Designing a minibinder against Bacteroidota DNA topoisomerase IV

A phenylalanine on a short helix of the target marks this binding site, with leucines and a tyrosine extending the nonpolar surface around it. The target is DNA topoisomerase IV from Bacteroidota, possibly a single domain of it, and the binder is a helical protein of 63 residues. Every structure and binding effect described here is a computed prediction, not a measurement.

Target sequence: MEKIILFLFALICFKSYSQNCKEVRTGKFIIENKDYGGSIIIRTENSQEEIVEQLNIHSKFDVTWIDDCNYALSNKVKIKGSEYAFLKGKKTDTIFIQIMKTTANSYTFKATSNFSEFETVGIAKKKL

Starting binder: MEDLEFLKDKKIRRIFRRIAERLKRGEYEDPVSEIDARIYPVIERLLDILDEVDELEEEEEEE

Backbone model:
Amino acid sequence: MEKIILFLFALICFKSYSQNCKEVRTGKFIIENKDYGGSIIIRTENSQEEIVEQLNIHSKFDVTWIDDCNYALSNKVKIKGSEYAFLKGKKTDTIFIQIMKTTANSYTFKATSNFSEFETVGIAKKKL
Amino acid sequence: MEDLEFLKDKKIRRIFRRIAERLKRGEYEDPVSEIDARIYPVIERLLDILDEVDELEEEEEEE
């Protein structure tokens, strides 16, 4: 009896996350940072541009969707601006993003990668 | 070298110094960024380069 109720609660939570993630699948966002102000994110179905104005960075990744709430960033290229040798990675470097929680104006995310032990949790705010 | 703007821009050098010094103290911002992850293995080398460039620029400005 209690096992069935707990199972139904888990199913409801999964569906809620899946429905909400499509609302932030594409668009323009900002991720704030105290050191350099923030990153501007411009995401389409197959690409994500990242702009860090204070560092003169403008990059683009390929986006590959794993499911409604999970995508991978790969094939980072410079669009314009500076390229810093100590920030370069390998061609096989991949970042995995899980969209976790959405609101009308924001989403939270978890980021992992195949090149670092760090696991990142952050907030992206919609930019209109 | 592709980092020419890095060497010439004092504001950019200050930002990377702040990041490197924060990481050296074990202080991670929330969220931890790709930039943090890539600087972490080279903190001391980056700080040494930043010190050398800042010192050279200060000498030039005093002339």

The phenylalanine is target F86, which the binder's first two helices approach together with target Y84. A binder loop runs beside the target strand around T120, and the third helix lies near target L87 and F118. Each trial makes substitutions in the parent, the best binder so far.

Trial 1 makes F16->R, R38->Q and L46->F. F16 rests on target L55, Y84, F86 and L87, R38 forms a salt bridge with target D93, and L46 touches target F86. With these substitutions, the binder is predicted to grip far worse. No reliable bound structure emerges. Putting a charge into the nonpolar patch is a likely cost, though all three changes could contribute.

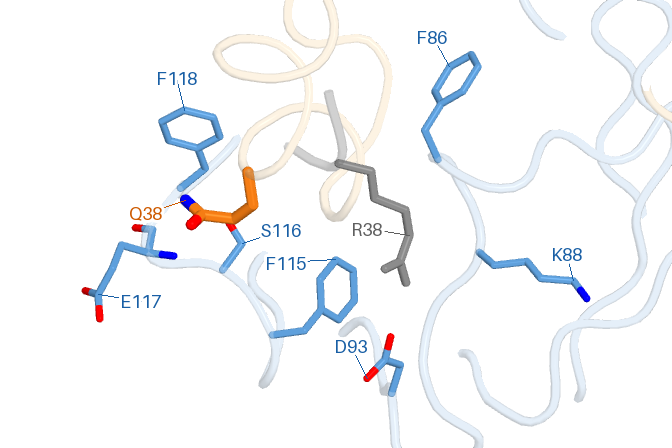
R38->Q laid onto the parent's pose near target D93 and F115, with the old side chain gray, the new one orange and target residues blue. Only one of the repeated predictions is pictured each time, with dashes for its possible hydrogen bonds; the discussion ignores those that don't recur across predictions.

Trial 2 makes F6->L, P31->N and E34->T. F6 lies against target Y84 and F86, and P31 against target I31 and G122. E34 pairs with target K76 but sits near the like charge of target E50. Binding is expected to be far weaker. The model cannot place the binder confidently, leaving the cause unclear.

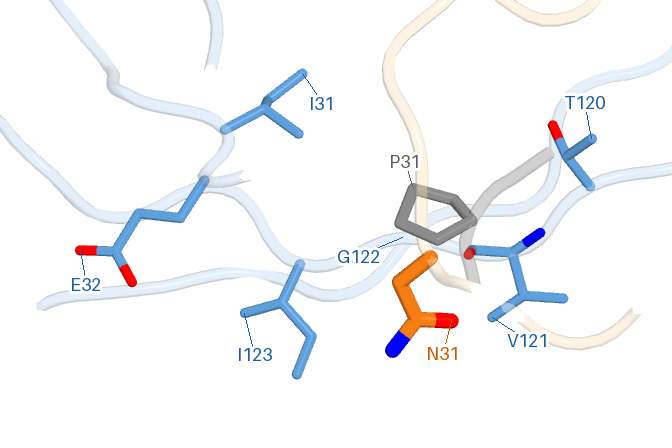
P31->N beside target I31, V121, G122 and I123.

Trial 3 again makes P31->N and E34->T, now with I39->V, shortening a side chain that contacts target F86 and L87. Edited this way, the binder is predicted to bind more strongly, and it becomes the parent. N31 hydrogen bonds to target N33 and the backbone of target I123. T34 hydrogen bonds to target E50 and nestles against target F61 and I95, while V39 only grazes target L87. Replacing repulsion with a hydrogen bond plausibly helps, but trial 2 shares the substitutions at 31 and 34, so any benefit depends on context.

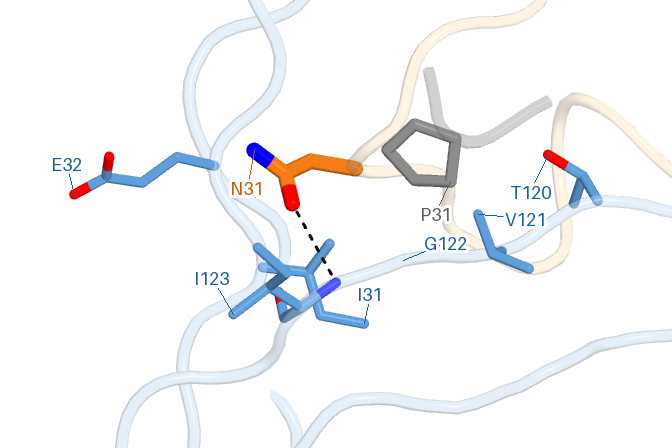
P31->N with target E32, G122 and I123 nearby.

Trial 4 tries E2->F, R22->K and S33->I. E2 touches target E83, R22 pairs with target D35, and S33 hydrogen bonds to target Y36. Modelled binding drops sharply, with no dependable pose. Isoleucine lacks serine's hydroxyl, and lysine is shorter than arginine, so either polar contact may suffer.

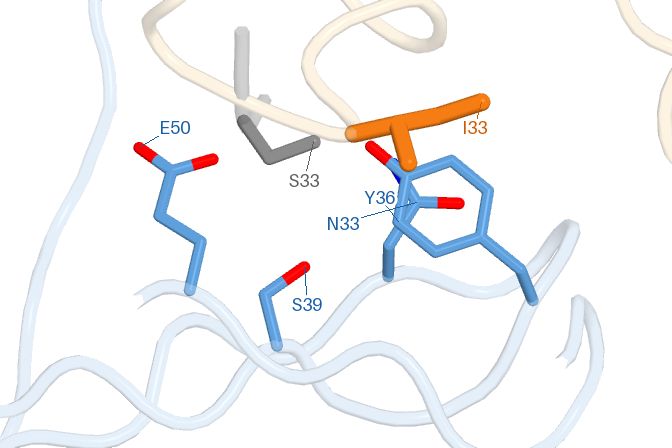
S33->I laid onto the parent's pose near target Y36, S39 and E50.

Trial 5 makes R18->M, E29->F and R38->K. The arginines form salt bridges with target D35 and D93, respectively, while E29 skims target K34, T120 and V121. This binder is predicted to grip far worse and has no credible docked structure. Methionine cannot form a salt bridge, which may account for part of the loss.

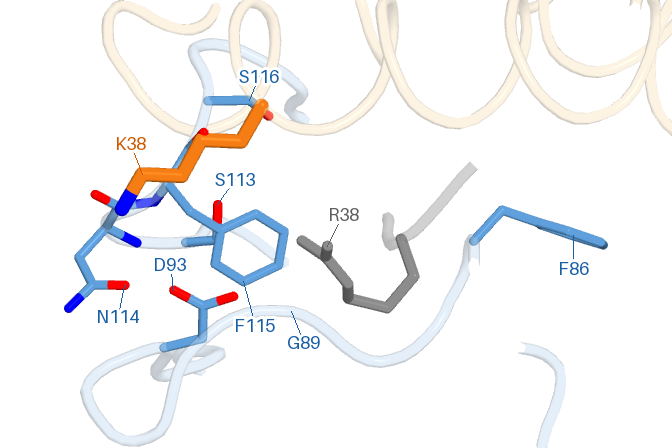
R38->K laid onto the parent's pose near target D93 and F115.

Trial 6 combines E2->S, D30->G and V32->I. E2 contacts target E83, D30 makes a backbone hydrogen bond with target G122, and V32 sits on target T120. With these in place, expected binding is about the same, and the parent stays. I32 also reaches target F109, while S2 and G30 barely meet the target. The gain and losses may cancel.

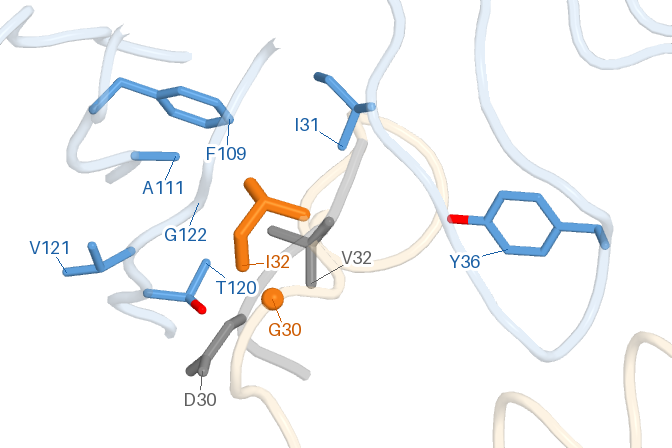
V32->I and D30->G near target F109, T120 and G122.

Trial 7 makes F16->D, R22->T and V32->I, altering contacts with the target's F86 patch, D35 and T120, respectively. The binder is predicted to bind far less strongly, and no convincing complex forms. Since trial 6 tolerates I32, suspicion falls on the acid in the nonpolar patch and the forfeited salt bridge.

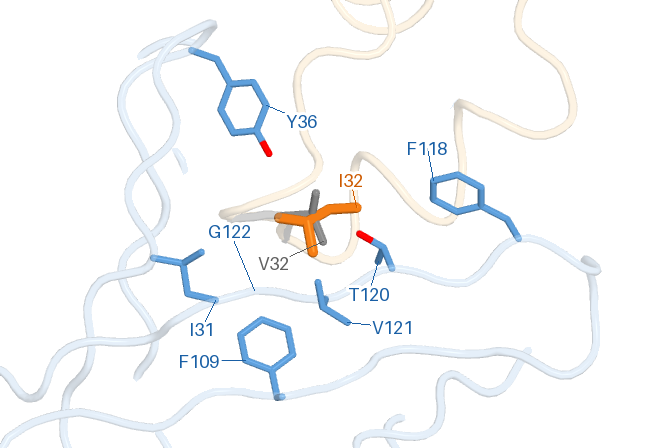
V32->I near target F109, F118 and T120.

Trial 8 tries K11->R, I12->L and I15->M along the second helix. K11 has no lasting contact, I12 touches target L55 and Y84, and I15 touches target Y36, Q54 and L55. Computed binding falls steeply. L12 keeps the same partners and M15 trades target Q54 for D35, which hardly explains the fall. Farther away, R38 loses its salt bridge with target D93, suggesting a subtle change in fit.

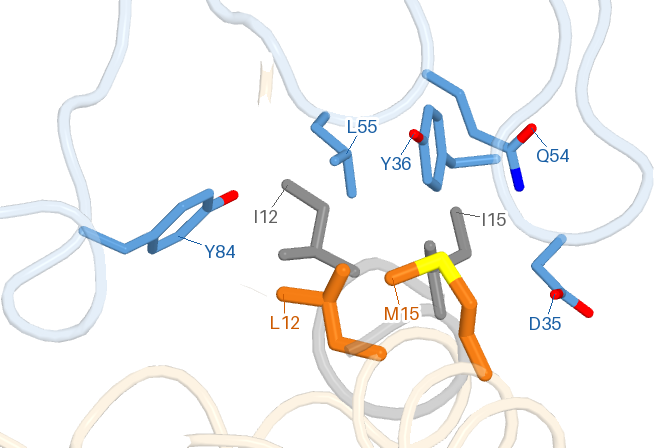
I15->M and I12->L near target Y36, L55 and Y84.

Trial 9 repeats D30->G and V32->I, beside target G122 and T120, and adds Y40->K. Y40 covers target S116, E117 and F118 and hydrogen bonds to E117. The predicted grip is worse. K40 keeps only target F118, and G30 and I32 lose nearly all contact. Comparison with trial 6 points toward the lysine, although position 2 also differs.

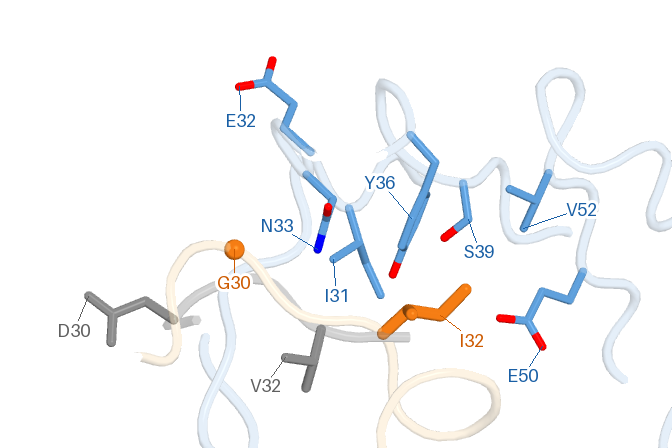
V32->I and D30->G with target I31, N33 and Y36.

Trial 10 makes D3->N, I35->V and D36->I. D3 brushes target A85, I35 fits among target Y36, V52, L55 and I57, and D36 lies on target F118. Expected binding is essentially unchanged, so the parent is kept. N3 makes no regular contact and V35 fits loosely, but I36 touches both target Y36 and F118, perhaps compensating.

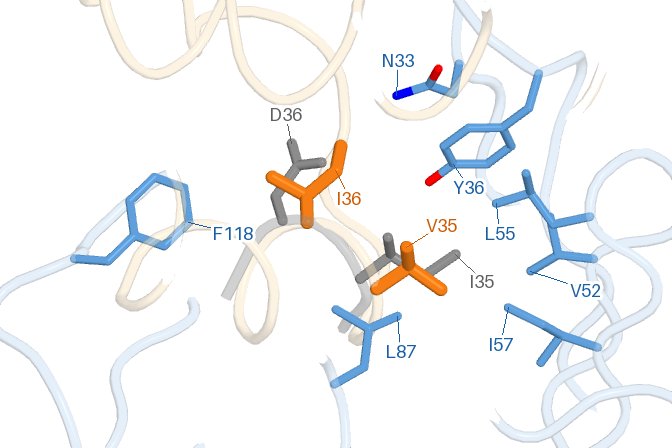
I35->V and D36->I among target Y36, V52, I57 and F118.

Trial 11 makes F6->L, R38->Y and Y40->I. F6 contacts target Y84 and F86, R38 lies on target L87 and F115 while pairing with target D93, and Y40 covers target S116 to F118. This binder is predicted to bind far more strongly and becomes the parent.

Y38 gives up the salt bridge but settles among target F61, K76, L87, G89, I95 and F115. L6 touches target S82 and Y84, I40 keeps target S116 and F118, and D3 gains a hydrogen bond to the backbone of target F86. An aromatic ring probably fills this largely nonpolar pocket better than arginine, glutamine or lysine, although its share is not isolated. L6, also present in trial 2, is evidently acceptable in this setting.

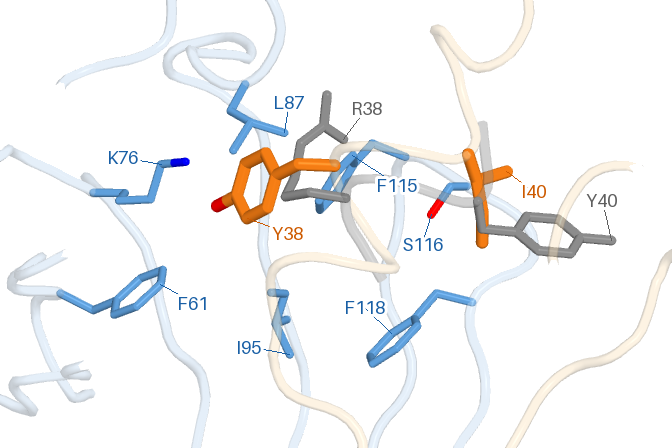
R38->Y and Y40->I near target F61, L87, I95, F115 and F118.

Trial 12 tries D3->L, K11->R and Y28->H. D3 now hydrogen bonds to the backbone of target A85 and F86, K11 has no steady partner, and Y28 grazes target E117 and E119. Modelled binding drops sharply, without a trustworthy pose. Leucine's side chain cannot accept hydrogen bonds, a plausible cause.

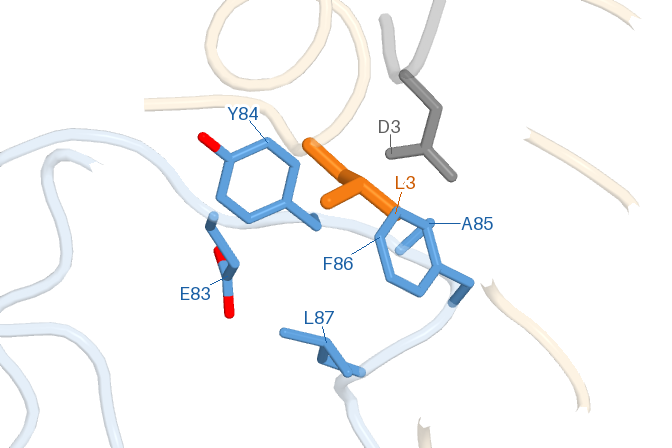
D3->L laid onto the parent's pose near target Y84, A85 and F86.

Trial 13 makes R22->K, S33->E and D36->Y, at residues that meet target D35, Y36 and F118, respectively. The predicted grip is far worse, and the binder's placement is uncertain. Larger side chains at 33 and 36 may crowd the interface, while lysine may pair less well with target D35.

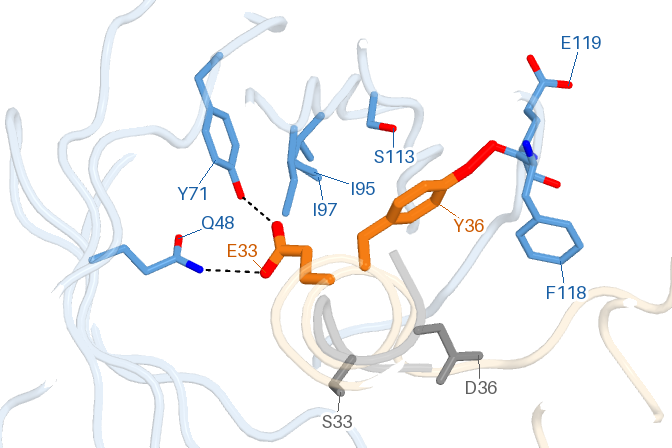
S33->E and D36->Y with target I95, I97, S113 and F118.

Trial 14 makes D3->E, D30->E and D36->S. D3 bonds to the backbone of target A85 and F86, D30 touches target V121, and D36 touches target F118. Binding is expected to be far weaker. E3 loses those hydrogen bonds and S36 leaves target F118. E30 gains a backbone bond to target N33 as N31 loses its own. Keeping the charge seems insufficient when side-chain length changes.

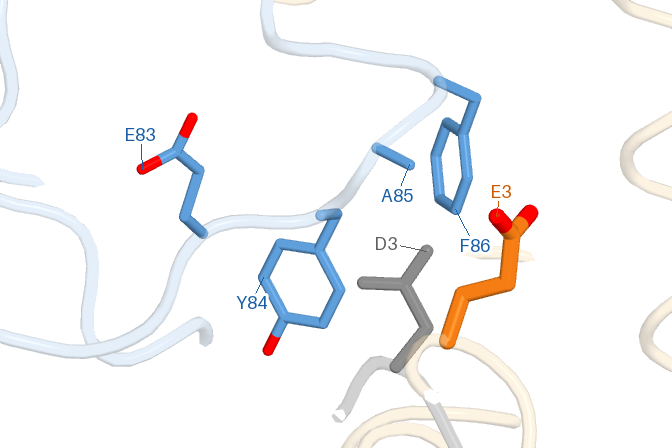
D3->E beside target Y84, A85 and F86.

Trial 15 combines K11->H, F16->I and I35->M. K11 lacks a partner, F16 spans target L55, Y84, F86 and L87, and I35 contacts target V52, I57 and L87. The binder is predicted to bind far less strongly. H11 gains a hydrogen bond to target Q54, but I16 loses target L55 and L87, and M35 trades target V52 and I57 for Y36 and L55. Shape probably matters here as well as hydrophobicity.

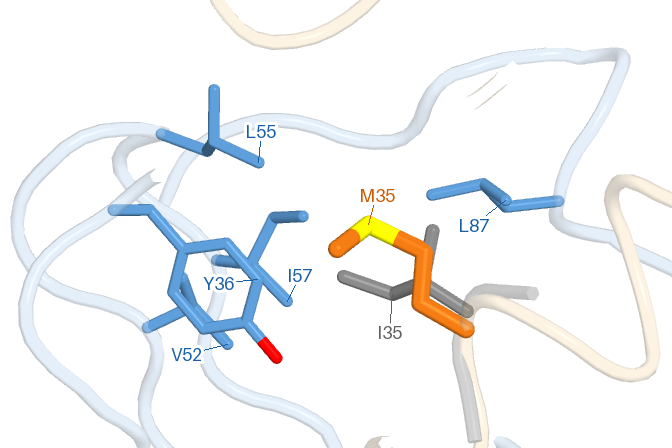
I35->M among target Y36, V52, L55, I57 and L87.

Trial 16 tries F16->R, N31->S and P41->R. F16 occupies the nonpolar patch, N31 hydrogen bonds to target N33, V121 and I123, and P41 rests on target S116. Computed binding falls steeply, and no firm pose results. As in trials 1 and 7, a charge at 16 is a likely contributor.

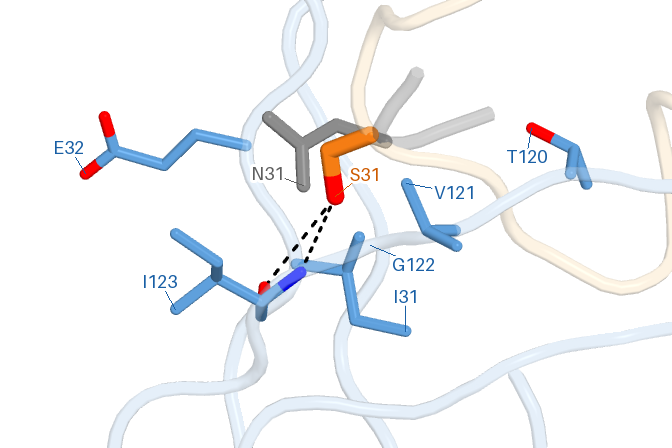
N31->S near target I31, V121 and I123.

Trial 17 makes I12->L, E29->I and N31->R. I12 touches target L55, E29 has a backbone hydrogen bond to target T120, and N31 bonds to target N33, V121 and I123. The predicted grip is far worse, with no reliable complex. Arginine, like serine, may be unable to reproduce asparagine's fit along the strand.

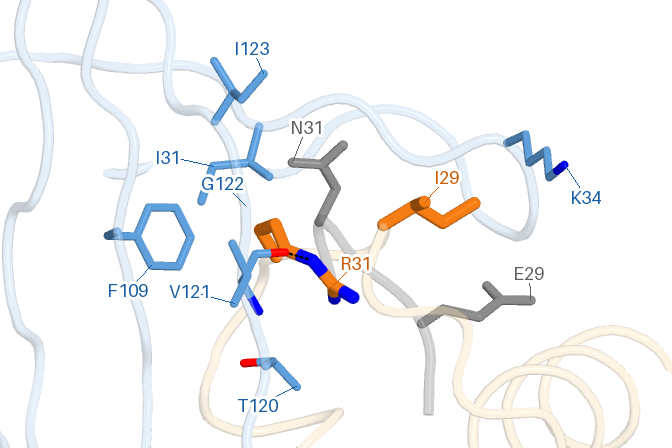
N31->R and E29->I near target I31, T120 and I123.

Trial 18 makes D30->G, A37->F and D54->E. D30 touches target V121, A37 lies against target F115 and F118 with a backbone bond to target S116, and D54 has no regular contact. Expected binding is weaker. F37 reaches target I95 and A111 to S113, and G30 bonds to the backbone of target V121. However, the binder shifts, and D3 loses its bond to target F86. The larger ring may displace it.

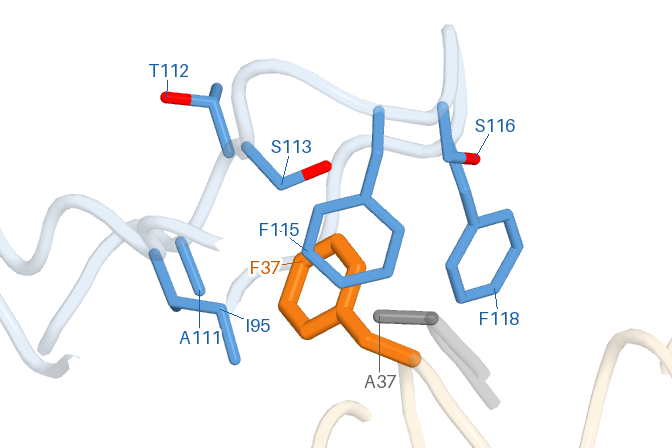
A37->F among target I95, S113, F115 and F118.

The best design comes from trial 11 and carries F6->L, P31->N, E34->T, R38->Y, I39->V and Y40->I. Its modelled interface is confident, and its predicted binding is far better than the starting binder's.

Final binder: MEDLELLKDKKIRRIFRRIAERLKRGEYEDNVSTIDAYVIPVIERLLDILDEVDELEEEEEEE

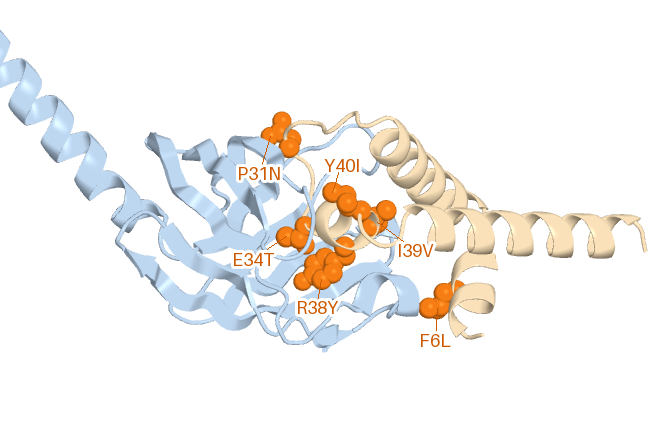
The final complex, with the target pale blue, the binder pale orange and side chains that differ from the start as orange spheres.

Because substitutions come in groups, the preferences at single positions are inferences. The predictions favor well-shaped nonpolar contacts: phenylalanine at binder position 16 against the target's F86 patch, isoleucines at 12 and 15 on target L55, isoleucine at 35 by target V52 and I57, and tyrosine at 38 in the pocket lined by target F61, I95 and F115.

Around these, they favor compact polar residues: aspartate at binder position 3 against the backbone of target A85 and F86, asparagine at 31 by target I123, serine at 33 by target Y36 and threonine at 34 by target E50. Arginines at 18 and 22 suit target D35. The predictions argue against a charge or a smaller side chain at 16, bulk at 33 or 37, lysine at 40, and any new contact gained by disturbing the pose.